The starting design was an antibody Fv modelled against a DUF5666 domain-containing protein from Ectothiorhodospiraceae.

Target sequence: MRGTVTLFNSEDGVAAVETEHGEFTVLGIMDDDAVAVGDIITGDLESLDYQVMNNETRGVSLSVYVEDTELPLEEAEQKLQ

Starting design: VH: QVQLQESGPGLVKPSETLSLTCTVSGFSIAMDDLHWVRQAPGKGLEWLGVIKEDGGTSYNTPFTSRLTISVDTSKNQFSLKLSSVTAADTAVYYCARELADLFVHWGQGTLVTVSS VL: EIVLTQSPDFQSVTPKEKVTITCRASQSVGLYLHWYQQKPDQSPKLLIKHAAYRASGIPSRFSGSGSGTDFTLTINSLEAEDAATYYCQQSYTLPYTFGQGTKLEIK

Predicted structure:
Amino acid sequence: MRGTVTLFNSEDGVAAVETEHGEFTVLGIMDDDAVAVGDIITGDLESLDYQVMNNETRGVSLSVYVEDTELPLEEAEQKLQ
Amino acid sequence: QVQLQESGPGLVKPSETLSLTCTVSGFSIAMDDLHWVRQAPGKGLEWLGVIKEDGGTSYNTPFTSRLTISVDTSKNQFSLKLSSVTAADTAVYYCARELADLFVHWGQGTLVTVSS
Amino acid sequence: EIVLTQSPDFQSVTPKEKVTITCRASQSVGLYLHWYQQKPDQSPKLLIKHAAYRASGIPSRFSGSGSGTDFTLTINSLEAEDAATYYCQQSYTLPYTFGQGTKLEIK
């Protein structure tokens, strides 16, 4: 599954990824330097907990903690405040 | 900016109920898992329990019969009640925000003394 | 419940030296092990996340390593401001647990 990083709070280390389905996945980012807004992420964006995904834009593996899946935009925005 | 602040009585009599409130600003508590952690004077950190964003609670085993954690989303507050306290419950009590399995933000802590 | 055992409980150290603190879990916690720093009269501060990643604003002299049951926090070239108590904490399963703490003092 593919998604685009639409929000990133680098201070708290969390990102929101808009999936192909138009819903949002909230990720805890282990290495903050491994993501930026606009990056394309592939992986299991609809399963919780620790995963290793791919940052296709940067060509690197991305270690994440999937906190929330299938959120509407408003809830993802609140999470990333 | 995110801020958590504990409030409540600093002195509680033995056998009574310890009651604390954590007031939160800078995020909506409806979206996060919210924890209580305590630290007896000169001792280490002890996790007490969590109220999850879905309203579910989980308490550390020694406290399951005495501890209640609740939330008031309209006030952006969550609370701890610990019944039947003894001197062993004297501690600094912290509220903490869990964000992606990490305690990223902590309150400043409040000392509660259990004494006659 | 997962018990975290830190070593040492206490260490008096000279500035500029390397300090190593260990945390051993009673069962595997994968990478779900974090380190907190607590200075006197302050709240704990997130230091290392997921065994090896520095939290935002943490100096590069702090590093973490390990997985499963054995974890290490390293302070390379200790500064006076690093005098504090350090706690490991696991988030693998509830109840979350902390190590007993390691207190570092400056000689």

All structures and binding outcomes here were computed predictions, not measurements. Residues are numbered sequentially along each chain, not by an antibody scheme.

CDR-H1 lay against target Glu75 and Lys79 on a helix, and VH Asp32 and Glu53 both formed salt bridges to that lysine. CDR-H3 surrounded target Asp12 with VH Arg97, Leu99, Val104 and His105, and reached target strand residues Tyr65 and Glu67. CDR-L1 covered target Tyr50, CDR-L2 rested on target Met30, and framework residue VL Lys49 paired with target Asp32.

## VH Arg97→Lys

VH Arg97→Lys was predicted to be very harmful. The arginine had formed a salt bridge with target Asp12, and the mutant could not be placed reliably on the target. Lysine kept the charge, so the reach or hydrogen-bonding geometry of the guanidinium group probably mattered.

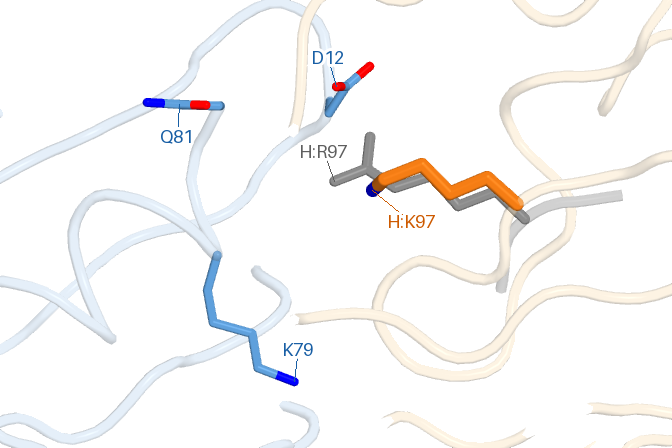
VH Arg97→Lys near target Asp12, Lys79 and Gln81, with the old side chain gray, the new one orange and target residues blue. In every panel, a dashed line is a polar contact in that particular model; the text follows the consensus of the predictions, so the two can differ.

## VH Asp101→Gly

With VH Asp101→Gly, the design was far less likely to bind, by the model. Aspartate had rested against target Tyr65, and no dependable complex emerged without it. Glycine may have both removed that packing and loosened CDR-H3.

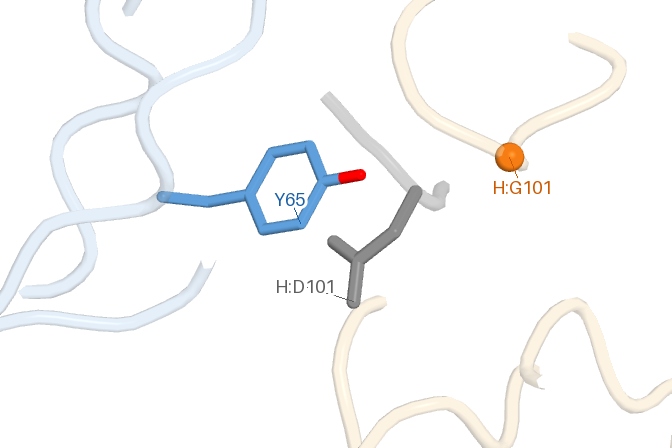
VH Asp101→Gly beside target Tyr65.

## VL Tyr53→Trp

The model rated VL Tyr53→Trp as strongly harmful. Tyrosine had lain against target Met30 and Asp31, whereas the mutant's position was uncertain. The larger indole may not have fitted that space.

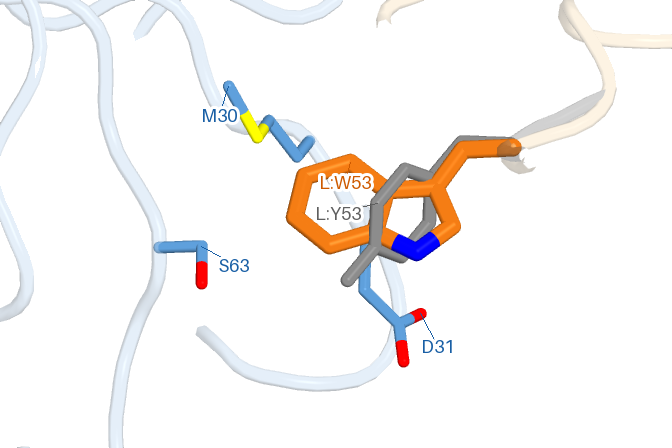
VL Tyr53→Trp, overlaid on the parent's pose, with target Met30, Asp31 and Ser63.

## VH Glu53→Leu

VH Glu53→Leu was predicted to be harmless but brought no gain, so the parent stayed. Glutamate had paired with target Lys79 while sitting near the like charge of target Asp68; leucine only grazed the lysine. Losing an attraction and a repulsion together may have evened out.

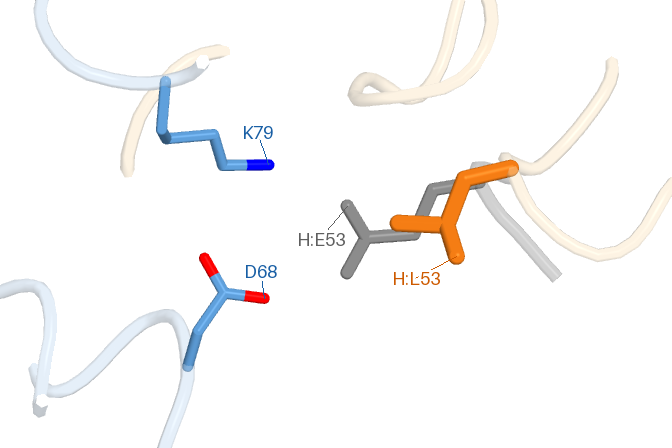
VH Glu53→Leu with target Asp68 and Lys79.

## VH Asp32→Phe

VH Asp32→Phe made binding far more likely in the model, and this mutant became the parent. Aspartate had bridged to target Lys79 but lay close to target Glu67. Phenylalanine packed against the lysine instead, and VH Arg97 gained a hydrogen bond to the backbone of target Gln81. Relief of repulsion, together with a ring against lysine's long hydrocarbon stem, plausibly outweighed the lost salt bridge.

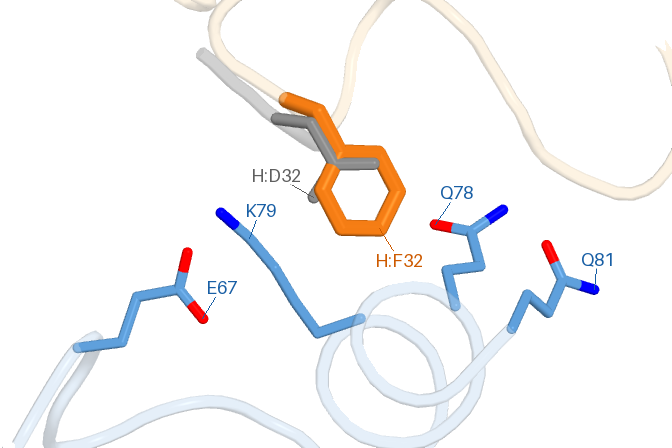
VH Asp32→Phe among target Glu67, Gln78, Lys79 and Gln81.

## VH Phe27→Trp

The prediction for VH Phe27→Trp was harmful. Either ring only brushed target Gln81, but in the mutant VH Arg97 lost its links to target Asp12 and Gln81, and VH Glu53 came near target Glu67. The extra bulk seems to have acted indirectly, by shifting neighbouring loops.

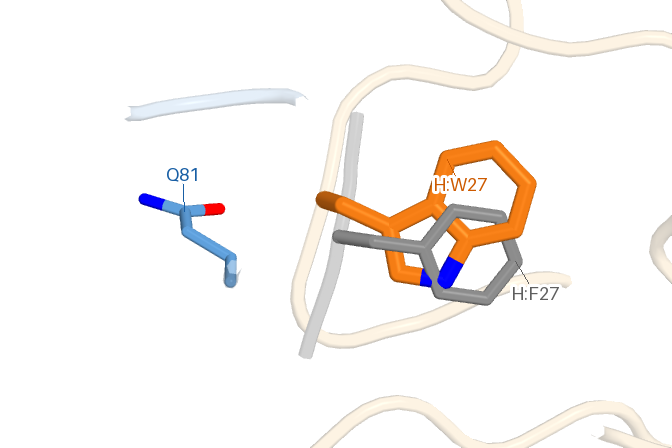
VH Phe27→Trp near target Gln81.

## VH Arg97→His

The VH Arg97→His mutant was much less likely to bind, by the model. Arginine had held both target Asp12 and the Gln81 backbone, and histidine left the docking unresolved. Shorter and mostly neutral, it probably could not supply either interaction.

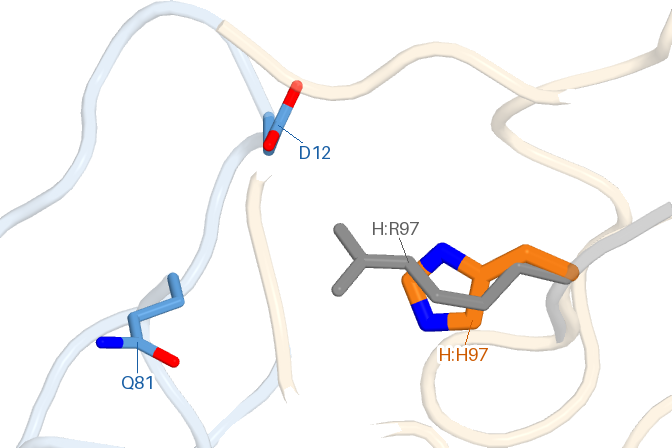
VH Arg97→His, overlaid on the parent's pose, with target Asp12 and Gln81.

## VL His50→Val

VL His50→Val left predicted binding about the same and was not kept. Histidine had touched target Met30 and Tyr65, while valine touched target Met30 and Tyr50. Packing of VH Leu99 on target Val14 and of VL Tyr32 on target Tyr65 also disappeared, at no evident net cost.

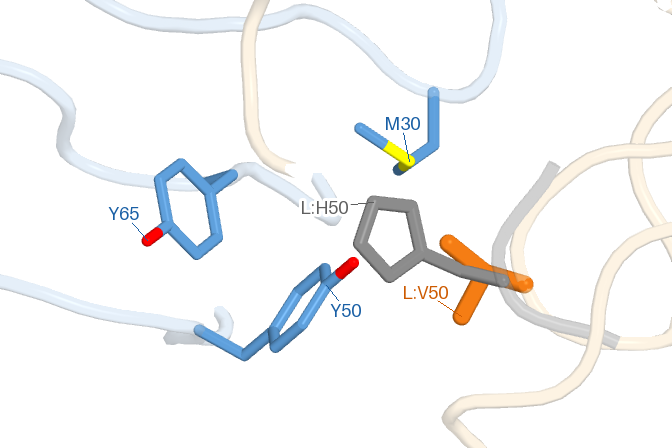
VL His50→Val with target Met30, Tyr50 and Tyr65.

## VH Met31→Tyr

VH Met31→Tyr was predicted to be helpful and was carried forward. Both residues packed against target Glu75, Gln78 and Lys79 and made a backbone hydrogen bond to the lysine. Elsewhere, VH Glu53 approached target Glu75 and VH Leu99 left target Val14. These contacts did not explain the gain, though a rigid ring may cover the helix better than flexible methionine.

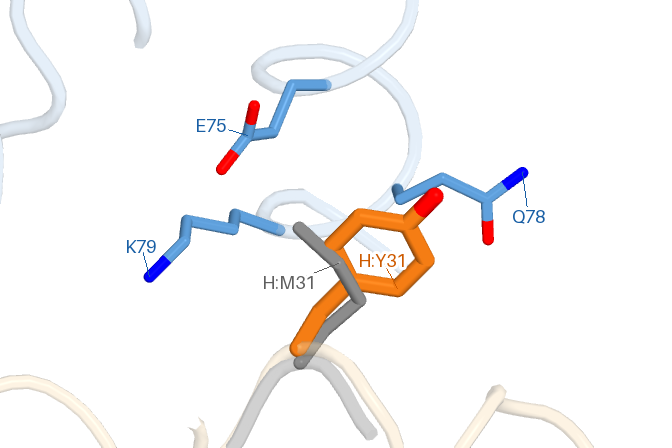
VH Met31→Tyr against target Glu75, Gln78 and Lys79.

## VL Tyr53→Ile

Modelled binding became far less likely with VL Tyr53→Ile. Isoleucine kept the contact with target Met30 but lost target Asp31, and a new hydrogen bond from VL Lys49 to the target Met30 backbone did not compensate. Taken with the tryptophan mutant, this suggested a need for tyrosine's particular size and shape.

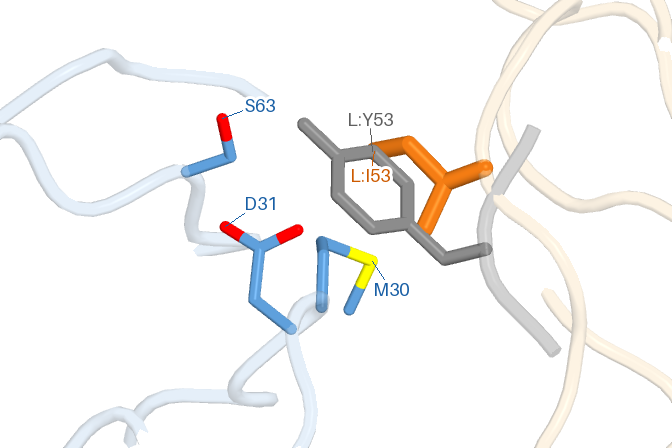
VL Tyr53→Ile with target Met30, Asp31 and Ser63.

## VH Glu53→Asp

VH Glu53→Asp came out neutral in the prediction, and the parent was retained. The shorter acid still paired with target Lys79 and stayed near target Asp68, though no longer near Glu75. VH Tyr31 lost its packing on the lysine, perhaps offsetting that relief.

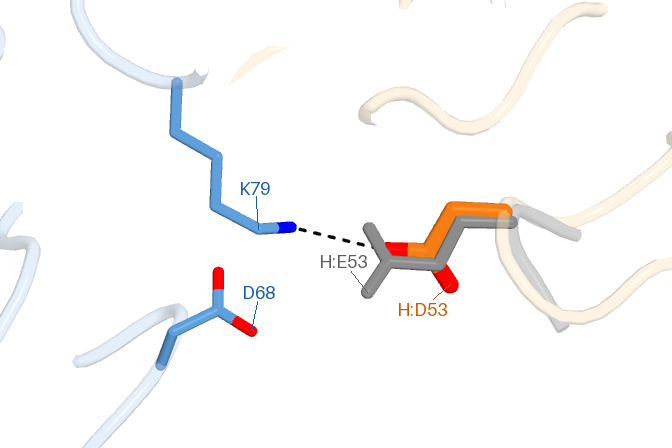
VH Glu53→Asp with target Asp68 and Lys79.

## VH Val104→Asn

By the model, the VH Val104→Asn mutant was more likely to bind, and it became the parent. Valine had scarcely reached target Asp12; asparagine packed against it and hydrogen-bonded to its backbone, suggesting that an amide suited this polar loop. VH Phe32 gained contact with target Gln78, and VH Leu99 traded target Asp12 for Val14 and Glu67. VH Tyr31 lost its hold on target Lys79.

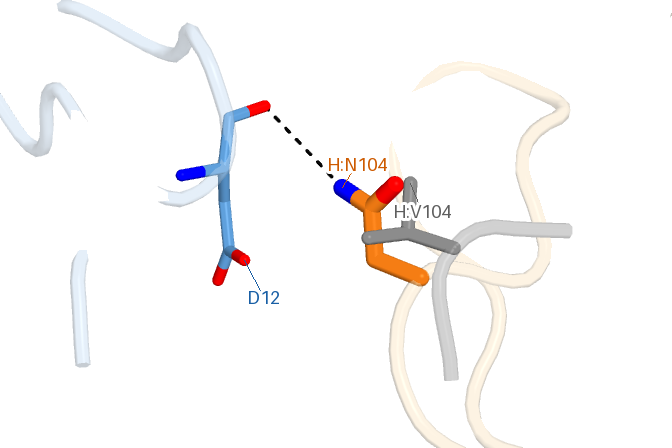
VH Val104→Asn beside target Asp12.

## VL Ser56→His

VL Ser56→His was harmless in the model, but no better, and was set aside. Serine had touched only target Glu11. Histidine added packing on target Ser10 and hydrogen bonds to its backbone and to target Asp32. These bonds may have done little more than replace bonds to water.

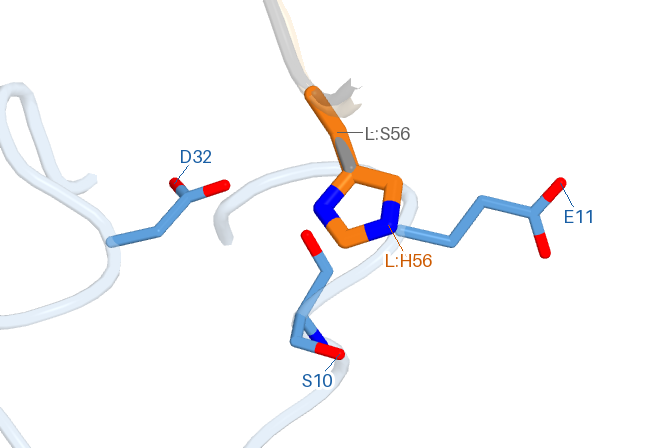
VL Ser56→His with target Ser10, Glu11 and Asp32.

## VH Arg97→His alongside VH Asn104

Repeated in the current parent, VH Arg97→His was again predicted to be very harmful. Histidine made no stable target contact in place of arginine's bonds to Asp12 and Gln81. VH Asn104 also lost its bond to the target Asp12 backbone, and VH Phe32 left target Gln78, implying that arginine helped position its neighbours.

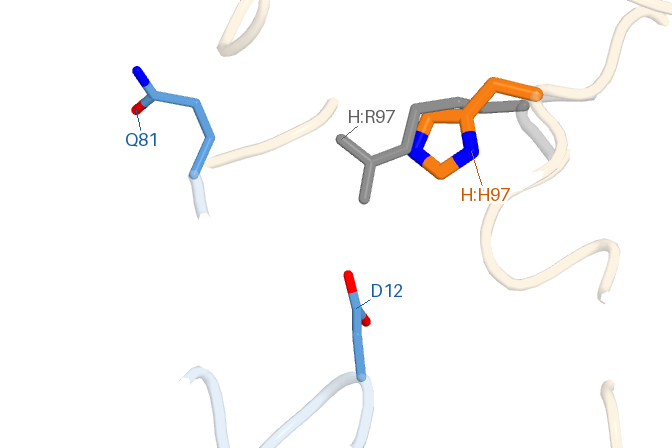
VH Arg97→His with target Asp12 and Gln81.

## VL His50→Phe

The VL His50→Phe mutant was about as likely to bind as the parent, by the model, and was not adopted. Phenylalanine preserved packing on target Met30 and Tyr65 but gave up histidine's packing and hydrogen bond with target Tyr50. Hydrogen bonds from VL Leu31 to target Tyr50 and VL Tyr32 to target Asp49 also went. VH Asp101 no longer lay near target Glu67, which may have balanced the losses.

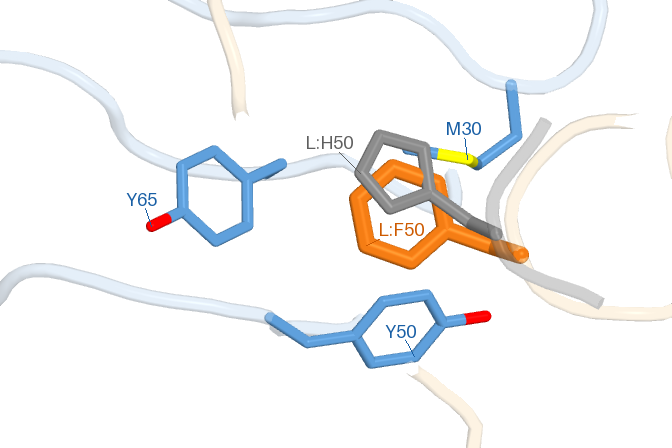
VL His50→Phe with target Met30, Tyr50 and Tyr65.

## VL Ser56→Ala

VL Ser56→Ala made no appreciable predicted difference, so serine stayed. Alanine touched target Glu11 as serine had, suggesting that the hydroxyl contributed little.

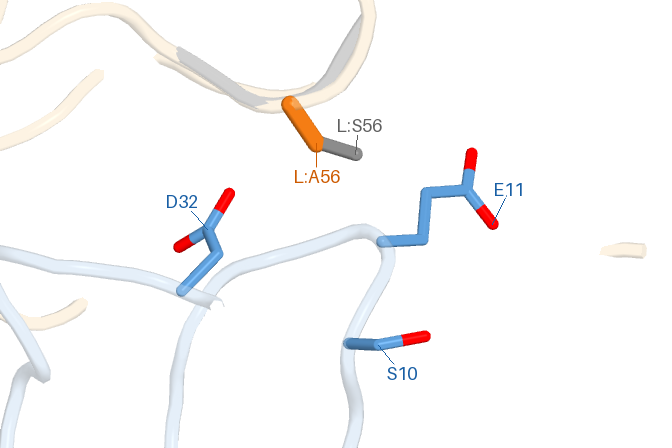
VL Ser56→Ala near target Ser10, Glu11 and Asp32.

## VH Asp101→Arg

The model found VH Asp101→Arg helpful, and the mutation was kept. Aspartate had packed against and hydrogen-bonded to target Tyr65, but sat near target Glu67. Arginine preserved both tyrosine contacts without the like-charge pairing, although it formed no salt bridge. Glycine had also removed the acid, so the benefit probably depended on retaining a side chain against the tyrosine.

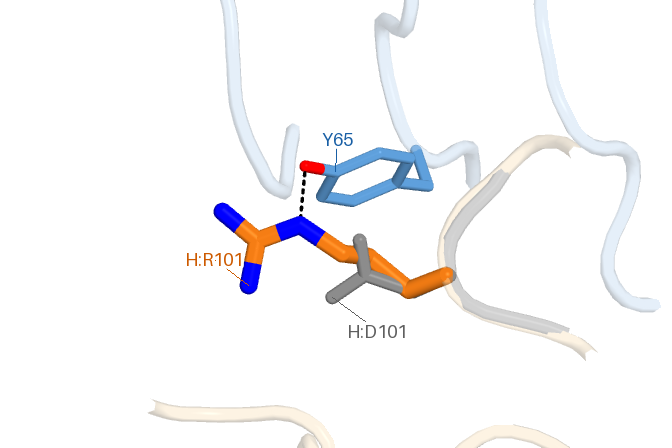
VH Asp101→Arg beside target Tyr65.

## The resulting design

The best design of the series carried VH Met31→Tyr, Asp32→Phe, Asp101→Arg and Val104→Asn, with VL unchanged. It had a confidently modelled interface and was predicted to be far more likely to bind than the start.

Final design: VH: QVQLQESGPGLVKPSETLSLTCTVSGFSIAYFDLHWVRQAPGKGLEWLGVIKEDGGTSYNTPFTSRLTISVDTSKNQFSLKLSSVTAADTAVYYCARELARLFNHWGQGTLVTVSS VL: EIVLTQSPDFQSVTPKEKVTITCRASQSVGLYLHWYQQKPDQSPKLLIKHAAYRASGIPSRFSGSGSGTDFTLTINSLEAEDAATYYCQQSYTLPYTFGQGTKLEIK

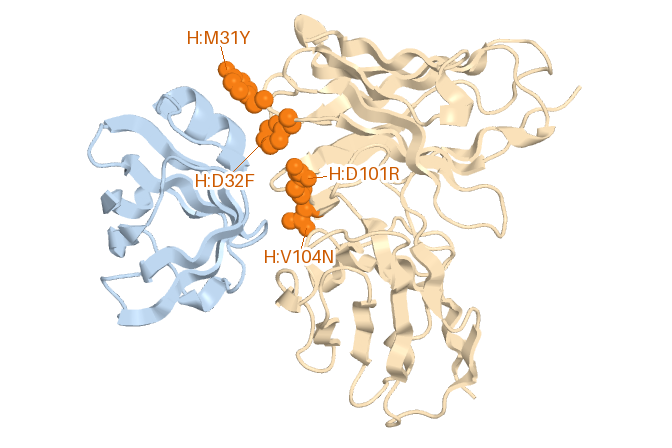
The whole final complex, with the target pale blue, the binder pale orange and side chains that differ from the start as orange spheres.

## What the predictions favored

At the target's Asp12 loop, the predictions favored arginine at VH 97, supported by a polar amide at VH 104. Against the helix bearing target Glu75, Gln78 and Lys79, they favored aromatic rings at VH 31 and 32. VH 101 did best with a side chain that engaged target Tyr65 without a negative charge, and VL 53 with tyrosine against target Met30. VH 53, VL 50 and VL 56 tolerated the alternatives tried, and extra contacts at VL 56 brought no predicted benefit.

The model disfavored acids at VH 32 and 101 near target Glu67, even when one made a salt bridge. It also argued against lysine or histidine at VH 97, glycine at VH 101, tryptophan at VH 27, and tryptophan or isoleucine at VL 53.